The chemical problem at this site was how to cover a greasy patch bordered by charges. The target, a PqqD family protein of the HPr-rel-A system from Alphaproteobacteria, presented leucines, valines and prolines beside acidic side chains and an arginine. Structures and changes in binding were all predicted by computation, and none was checked by measurement.

Target: MSAGPNNDDWVWVANPDHYILHEIGDSTFAFSRVSGTTHMLNLVSRAMLDYLAEHPKTLTQIIAGFAAYLEVPPEECPSGVVRRLFGELDEVGLVERVEP

Starting binder, 74 residues: MSKKEIEKKIQILVSLMRFLVKELEESQDEEDLKAIYRLDDFLYKNFELSDEIEKELKKIMKKAKKIVKKWKNQ

The two are predicted to dock like this:
């Protein structure tokens, strides 16, 4: 692992092989094979998960691109909210760092 | 774009608004409040909204206004 700037250099991904999803209504229940726990995702958290499953991205890329992924102007999706959505997925083991 | 795809987009944006209202409660951040209003405006301008969605948006906006009022009153 490089000791360089952590947040800008780290690449994140959501790996579908490492979780199991079950949709009930507007909610998605996600079992993480990594953490061994089940978490409920609302629609926007599920959208972030799907966005990260498309290809690996740095946090800077996630922040810069998530509004466009949702097809809204950037001002409707402030960077702090994007960081919080990402951080919640990280806390529950649904996203993982990829080797540089 | 199919009607199902459009409805899913609307519901994702409504979910983003709910998330912003949750953040607003803790942050007292004017930028979160502005984003909520901009998303409300964006939805009305870009989509034909069902009565159910319009009801939900009114509920979200009412909650946001109540949170702001609590800041000013304690």
């Amino acid at each position: 692992m490089s000791a360089g700037p952590n947040n800008d250099d780290w690449v994140w991904v959501a790996n579908p092989d490492h979780y199991i999803l079950h949709e009930i209504g507007d909610s998605t229940f996600a079992f993480s094979r990594v953490s061994g726990t089940t978490h409920m995702l609302n629609l926007v958290s599920r959208a972030m998960l799907d966005y990260l499953a498309e290809h690996p991205k740095t946090l800077t890329q996630i922040i810069a691109g998530f509004a466009a992924y949702l097809e809204v102007p950037p001002e409707e999706c402030p960077s702090g909210v994007v960081r919080r959505l990402f951080g919640e997925l990280d806390e529950v083991g649904l996203v993982e760092r990829v080797e540089p | 774009m199919s009607k199902k795809e459009i409805e899913k987009k609307i519901q994702i944006l409504v979910s983003l608004m709910r998330f912003l209202v949750k953040e607003l409660e803790e942050s007292q951040d004017e930028e979160d409040l502005k984003a909520i209003y901009r998303l409300d405006d964006f939805l009305y301008k870009n989509f034909e909204l069902s009565d159910e969605i319009e009801k939900e948006l009114k509920k979200i906006m009412k909650k946001a206004k109540k949170i702001v009022k609590k800041w000013k009153n304690q």

The binder's first helix lay across target Leu43, Val44, Val81 and Leu85, with salt bridges to target Glu71, Arg84 and Glu88. Its second helix covered the target from Val72 to Pro78. Substitutions always refer to the binder, and each trial was compared with the parent sequence, the best design up to that point.

## Trial 1: Positions 26 and 32

Introducing Glu26→Leu and Asp32→Tyr gave tighter predicted binding. In helix 2, Asp32 had only grazed target Pro78, whereas Tyr32 packed against Pro78 and Val81. In helix 1, Leu26 gave up the glutamate's faint contact with target Arg84. Binder Leu20 also reached target Pro78, and binder Glu23 reached Val81. An aromatic ring plausibly suited this nonpolar surface better than a carboxylate, although the substitutions were not tested separately. Both entered the parent sequence.

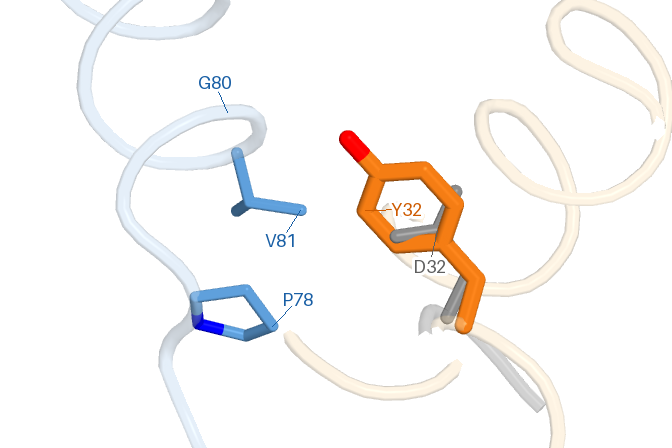
Asp32→Tyr beside target Pro78, Gly80 and Val81, with the old side chain gray, the new one orange and target residues blue. Here and below, any dashes link polar atoms that lie close in one sampled model; only those that persist from model to model count as bonds in the text.

## Trial 2: Position 39

The predicted outcome of Leu39→Ile was a large loss of target engagement. Either side chain packed from helix 2 against target Glu76, but the contacts just gained by binder Leu20 and Glu23 disappeared. Isoleucine branches next to the backbone, which may have disturbed how the helices settled on the target. Leu39 stayed.

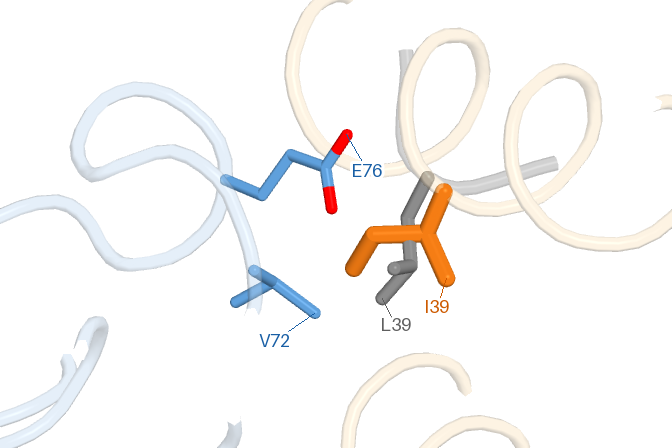
Leu39→Ile near target Val72 and Glu76.

## Trial 3: Positions 8 and 32

The computed effect of Lys8→Tyr with Tyr32→Met was severely detrimental. Lys8, in helix 1, had made no lasting target contact, while Tyr32 had covered target Pro78 and Val81. The variant could not be placed reliably, so losing the ring was only one possible explanation. Neither change was kept.

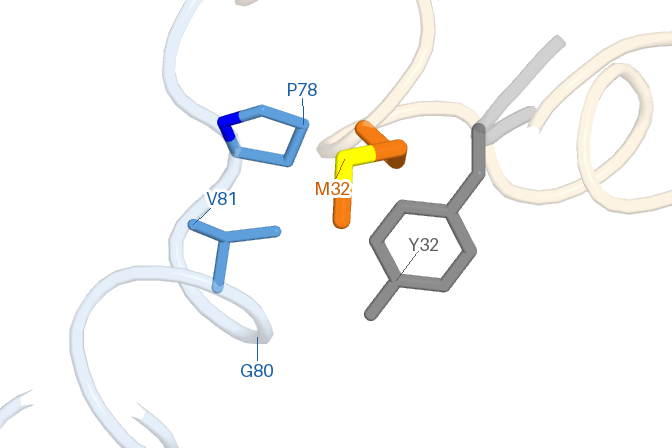
Tyr32→Met, laid onto the earlier design's pose, with target Pro78, Gly80 and Val81.

## Trial 4: Position 15

Applied to this binder, Ser15→Tyr was predicted to be very harmful to binding. From helix 1, the serine had hydrogen-bonded to the backbone of target Leu43 and Val44. Tyrosine packed against both and against Asn42, but made neither bond. Extra packing apparently could not replace a small hydroxyl held close to the target's main chain, and Ser15 remained.

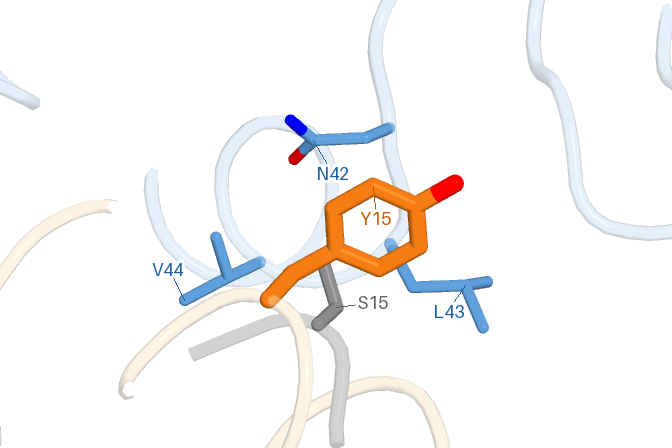
Ser15→Tyr against target Asn42, Leu43 and Val44.

## Trial 5: Positions 15 and 20

With Ser15→Leu and Leu20→Tyr, the binder ranked far below the parent sequence in predicted binding. No dependable pose emerged. Leucine could not supply serine's hydrogen bonds, and tyrosine added bulk where helix 1 had met target Pro78 and Val81. Either could have been responsible, and both were dropped.

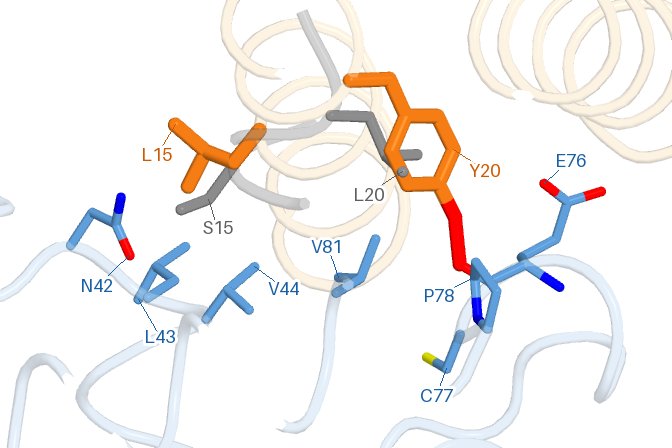
Leu20→Tyr and Ser15→Leu with target residues including Leu43, Val44, Pro78 and Val81.

## Trial 6: Positions 19 and 20

Judged against the parent sequence, Phe19→Val with Leu20→Ala left predicted binding about the same. Phe19 had spanned target Val81, Arg84, Leu85 and Glu88, while valine reached only Val81 and Leu85. Ala20 lost Pro78 and merely brushed Val81, and binder Ser15 lost its bond to target Leu43. New packing may have compensated, with binder Ile12 meeting target Val44, and binder Glu23 and Tyr32 meeting target Gly80. The parent sequence stood.

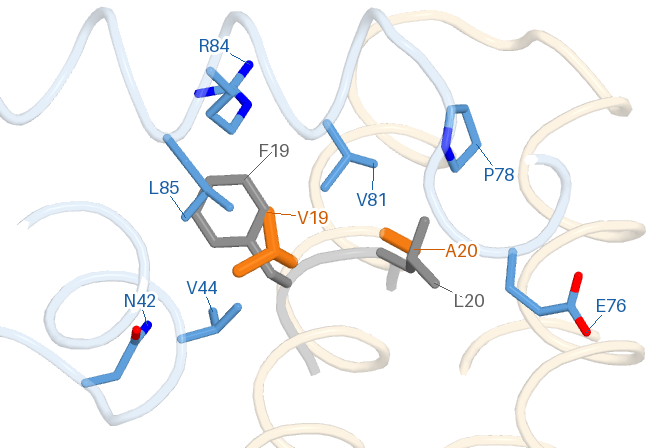
Phe19→Val and Leu20→Ala facing target Pro78, Val81, Arg84 and Leu85.

## Trial 7: Positions 12 and 16

Introducing Ile12→Ala and Leu16→Ile gave much looser predicted binding. In helix 1, Ile12 had lightly touched target Leu43, Val44, Ala47 and Leu70, and Leu16 had packed on Val44. Shrinking one and reshaping the other may have spoiled the hydrophobic fit, but the variant's placement was too uncertain to say. Both were discarded.

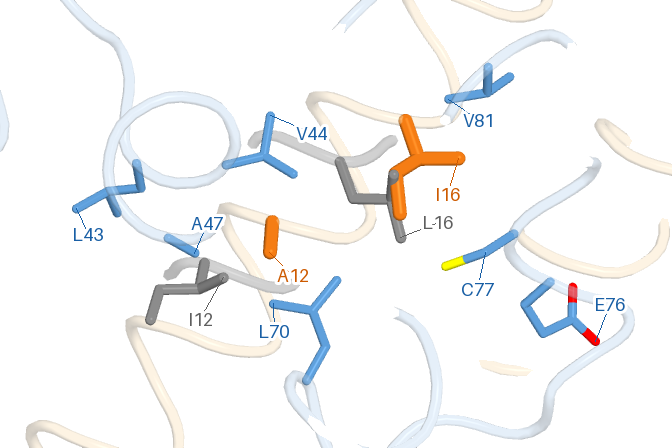
Leu16→Ile and Ile12→Ala near target Leu43, Val44, Ala47 and Leu70.

## Trial 8: Position 11

The outcome of Gln11→Arg was a predicted improvement in target engagement. The glutamine, in helix 1, had only skimmed target Asp26 and Leu43. Arginine formed a salt bridge with Asp26, and binder Glu31 gained packing on target Pro78. A long, positive side chain was a natural partner for that loop carboxylate, which probably explained the gain. Arg11 joined the parent sequence.

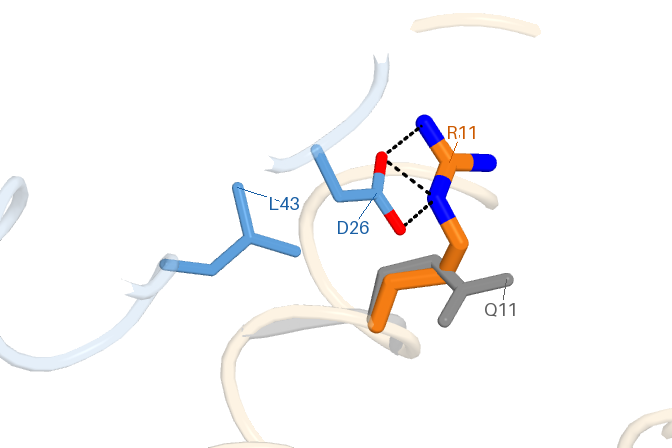
Gln11→Arg with target Asp26 and Leu43.

## Trial 9: Position 19

The effect of Phe19→Val alone on computed binding was neutral. Valine again held target Val81 and Leu85 while releasing Arg84 and Glu88. Binder Lys22 lost its salt bridge to target Glu88, but binder Glu23 also escaped that residue's like charge. Covering the two aliphatic residues seemed to be enough here. With nothing gained, Phe19 stayed.

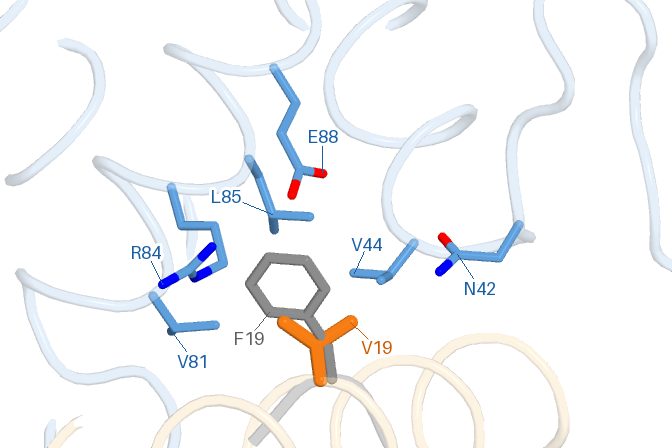
Phe19→Val opposite target Val81, Arg84, Leu85 and Glu88.

## Trial 10: Positions 23 and 32

In this binder, Glu23→Asp with Tyr32→Phe was predicted to be neutral for binding. The shorter acid in helix 1 kept the salt bridge to target Arg84 and avoided Glu88. Phe32 still covered target Pro78 and Val81 and added Gly80, suggesting that the tyrosine hydroxyl was dispensable. Binder Ser15 exchanged its bond to target Leu43 for one to Asn42, and binder Lys22 lost its salt bridge. Neither substitution was adopted.

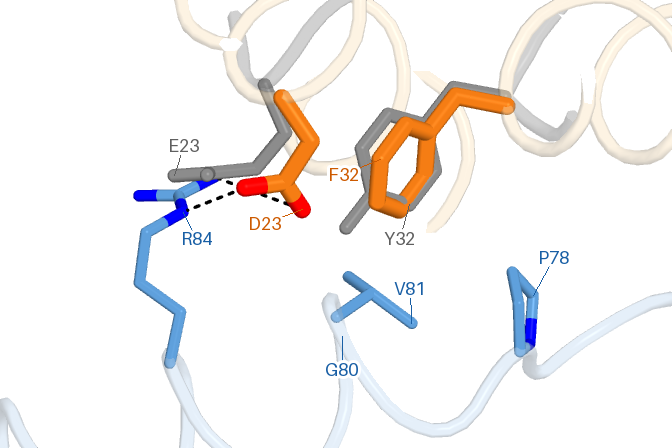
Glu23→Asp and Tyr32→Phe with target Pro78, Gly80, Val81 and Arg84.

## Trial 11: Position 8

With Lys8→Arg, the binder ranked alongside the parent sequence in predicted binding. Lysine had just grazed target Leu43. Arginine formed a salt bridge with the target's Glu23 but also approached target Arg46, so attraction and repulsion may have cancelled. Lys8 was retained.

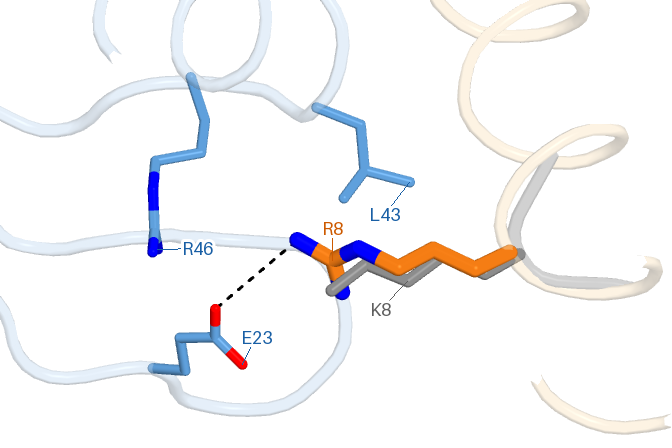
Lys8→Arg near target Glu23, Leu43 and Arg46.

## Trial 12: Position 13

Relative to the parent sequence, Leu13→Phe diminished predicted binding. Both side chains packed from helix 1 on target Val72, but in the variant binder Phe42 lost its own contact with that valine. The larger ring may have crowded its helix 2 neighbor, and new packing between binder Phe19 and target Val44 did not make up the difference. Leu13 stayed.

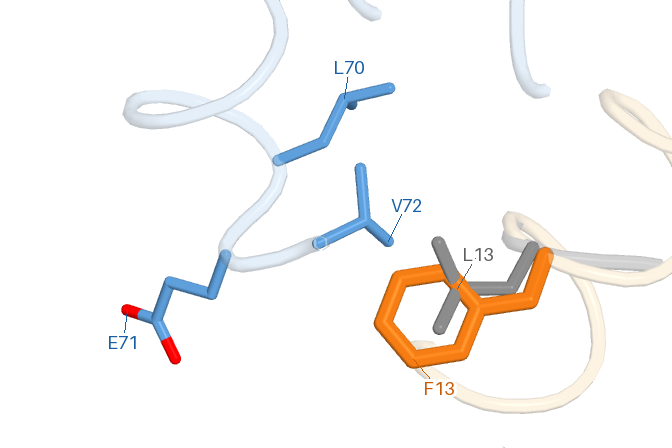
Leu13→Phe beside target Leu70, Glu71 and Val72.

## Trial 13: Positions 11 and 39

Introducing Arg11→Asn and Leu39→Val gave looser predicted binding. Short, neutral asparagine forfeited the salt bridge to target Asp26. Val39 still met target Glu76, but helix 2 lost the contacts from Ala35 to target Glu76 and from Tyr32 to target Val81. Valine branches as isoleucine does, so both substitutions had a plausible cost. Neither was carried forward.

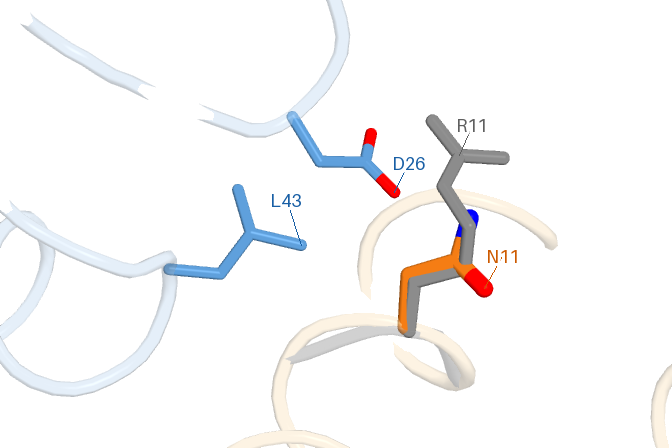
Arg11→Asn with target Asp26 and Leu43.

## Trial 14: Positions 19 and 48

The computed outcome of Phe19→Ile with Glu48→Val was a large loss of engagement. Ile19 packed on target Val44 and Val81, leaving Arg84, Leu85 and Glu88, and binder Ser15 lost both backbone hydrogen bonds. Position 48, in a loop, made no steady target contact in either form, though an indirect effect remained possible. Since valine had been tolerated at position 19, neither branching nor loss of the ring was a sufficient explanation. The pair was rejected.

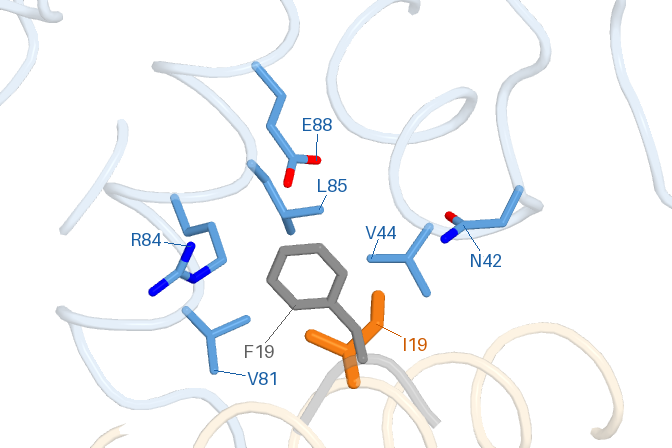
Phe19→Ile among target Val44, Val81, Arg84, Leu85 and Glu88.

## Trial 15: Positions 20 and 22

The predicted effect of Leu20→Ala with Lys22→Leu was detrimental. Alanine again withdrew from target Pro78 and scarcely reached Val81. Further along helix 1, Leu22 packed on target Arg84 in place of lysine's salt bridge to Glu88, and binder Ser15 lost its bond to target Leu43. Each loss had been tolerated in another setting, so the contacts did not single out a cause. The parent sequence was unchanged.

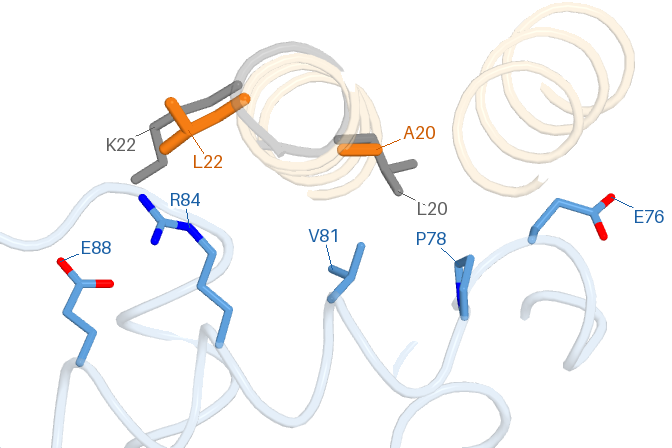
Leu20→Ala and Lys22→Leu with target Pro78, Val81, Arg84 and Glu88.

## Trial 16: Positions 11 and 38

Applied together, Arg11→Ala and Arg38→Tyr were predicted to be strongly detrimental to binding. Ala11 could not bridge to target Asp26 and only brushed Leu43. In helix 2, Tyr38 packed on target Glu75 and Glu76 as arginine had, but without a positive charge. Removing two cations from an acidic surface was a likely cause, though their shares were unresolved. Both arginines stayed.

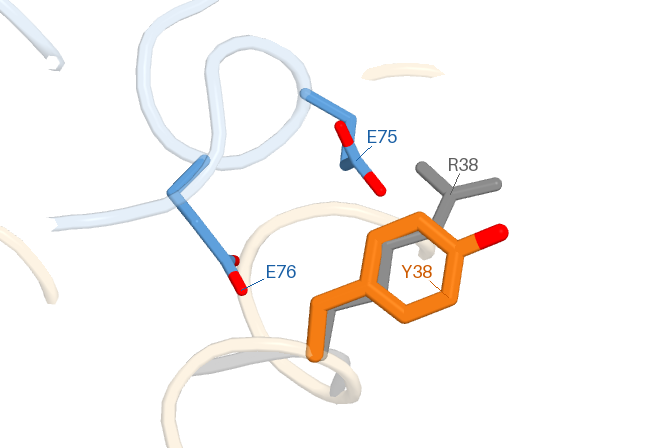
Arg38→Tyr against target Glu75 and Glu76.

## Trial 17: Positions 11 and 38

Compared with the parent sequence, Arg11→Tyr with Arg38→Thr greatly diminished predicted binding. No trustworthy pose was obtained, leaving the new contacts unknown. The positive charges facing target Asp26, Glu75 and Glu76 were again gone, consistent with an electrostatic penalty. Neither substitution was kept.

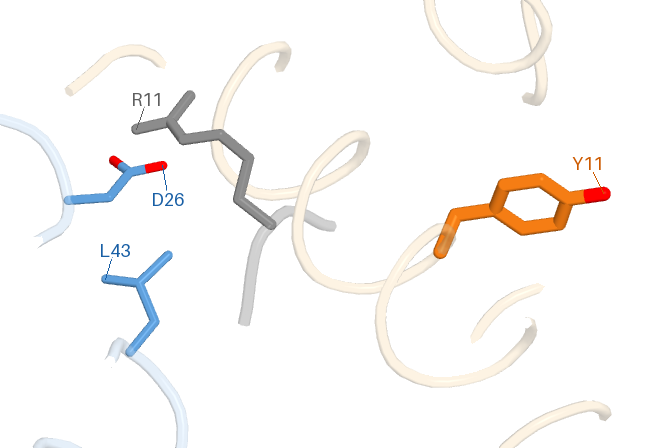
Arg11→Tyr, laid onto the earlier design's pose, with target Asp26 and Leu43.

## What the target wanted

The best design came from trial 8 and carried Gln11→Arg, Glu26→Leu and Asp32→Tyr. It was predicted to bind better than the starting binder, with a confidently modelled interface.

Final binder: MSKKEIEKKIRILVSLMRFLVKELELSQDEEYLKAIYRLDDFLYKNFELSDEIEKELKKIMKKAKKIVKKWKNQ

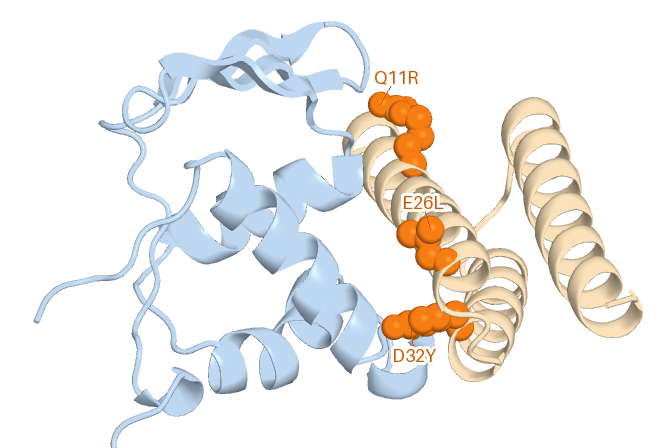
The final complex, with the target pale blue, the binder pale orange and side chains that differ from the start as orange spheres.

The predictions favored a closely fitted hydrophobic center on the binder. Leucines at positions 13, 16, 20 and 39 met target Val72, Val44, Pro78 and Glu76, respectively. Position 19 accepted phenylalanine or valine over target Val81 and Leu85, and the better designs had an aromatic ring at position 32 over target Pro78 and Val81. Position 15 favored a small hydrogen-bond donor, serine, against the target backbone at Leu43 and Val44.

At the rim, the predictions favored Arg11 opposite target Asp26. An acid at position 23 opposite target Arg84 and Arg38 beside target Glu75 and Glu76 were also worth retaining, although neither was tested alone. The salt bridge from binder Lys22 to target Glu88 appeared more expendable. The changes to avoid were bulk at positions 13 and 15, branching next to the backbone at position 39, and loss of positive charge facing the target's acidic residues at positions 11 and 38.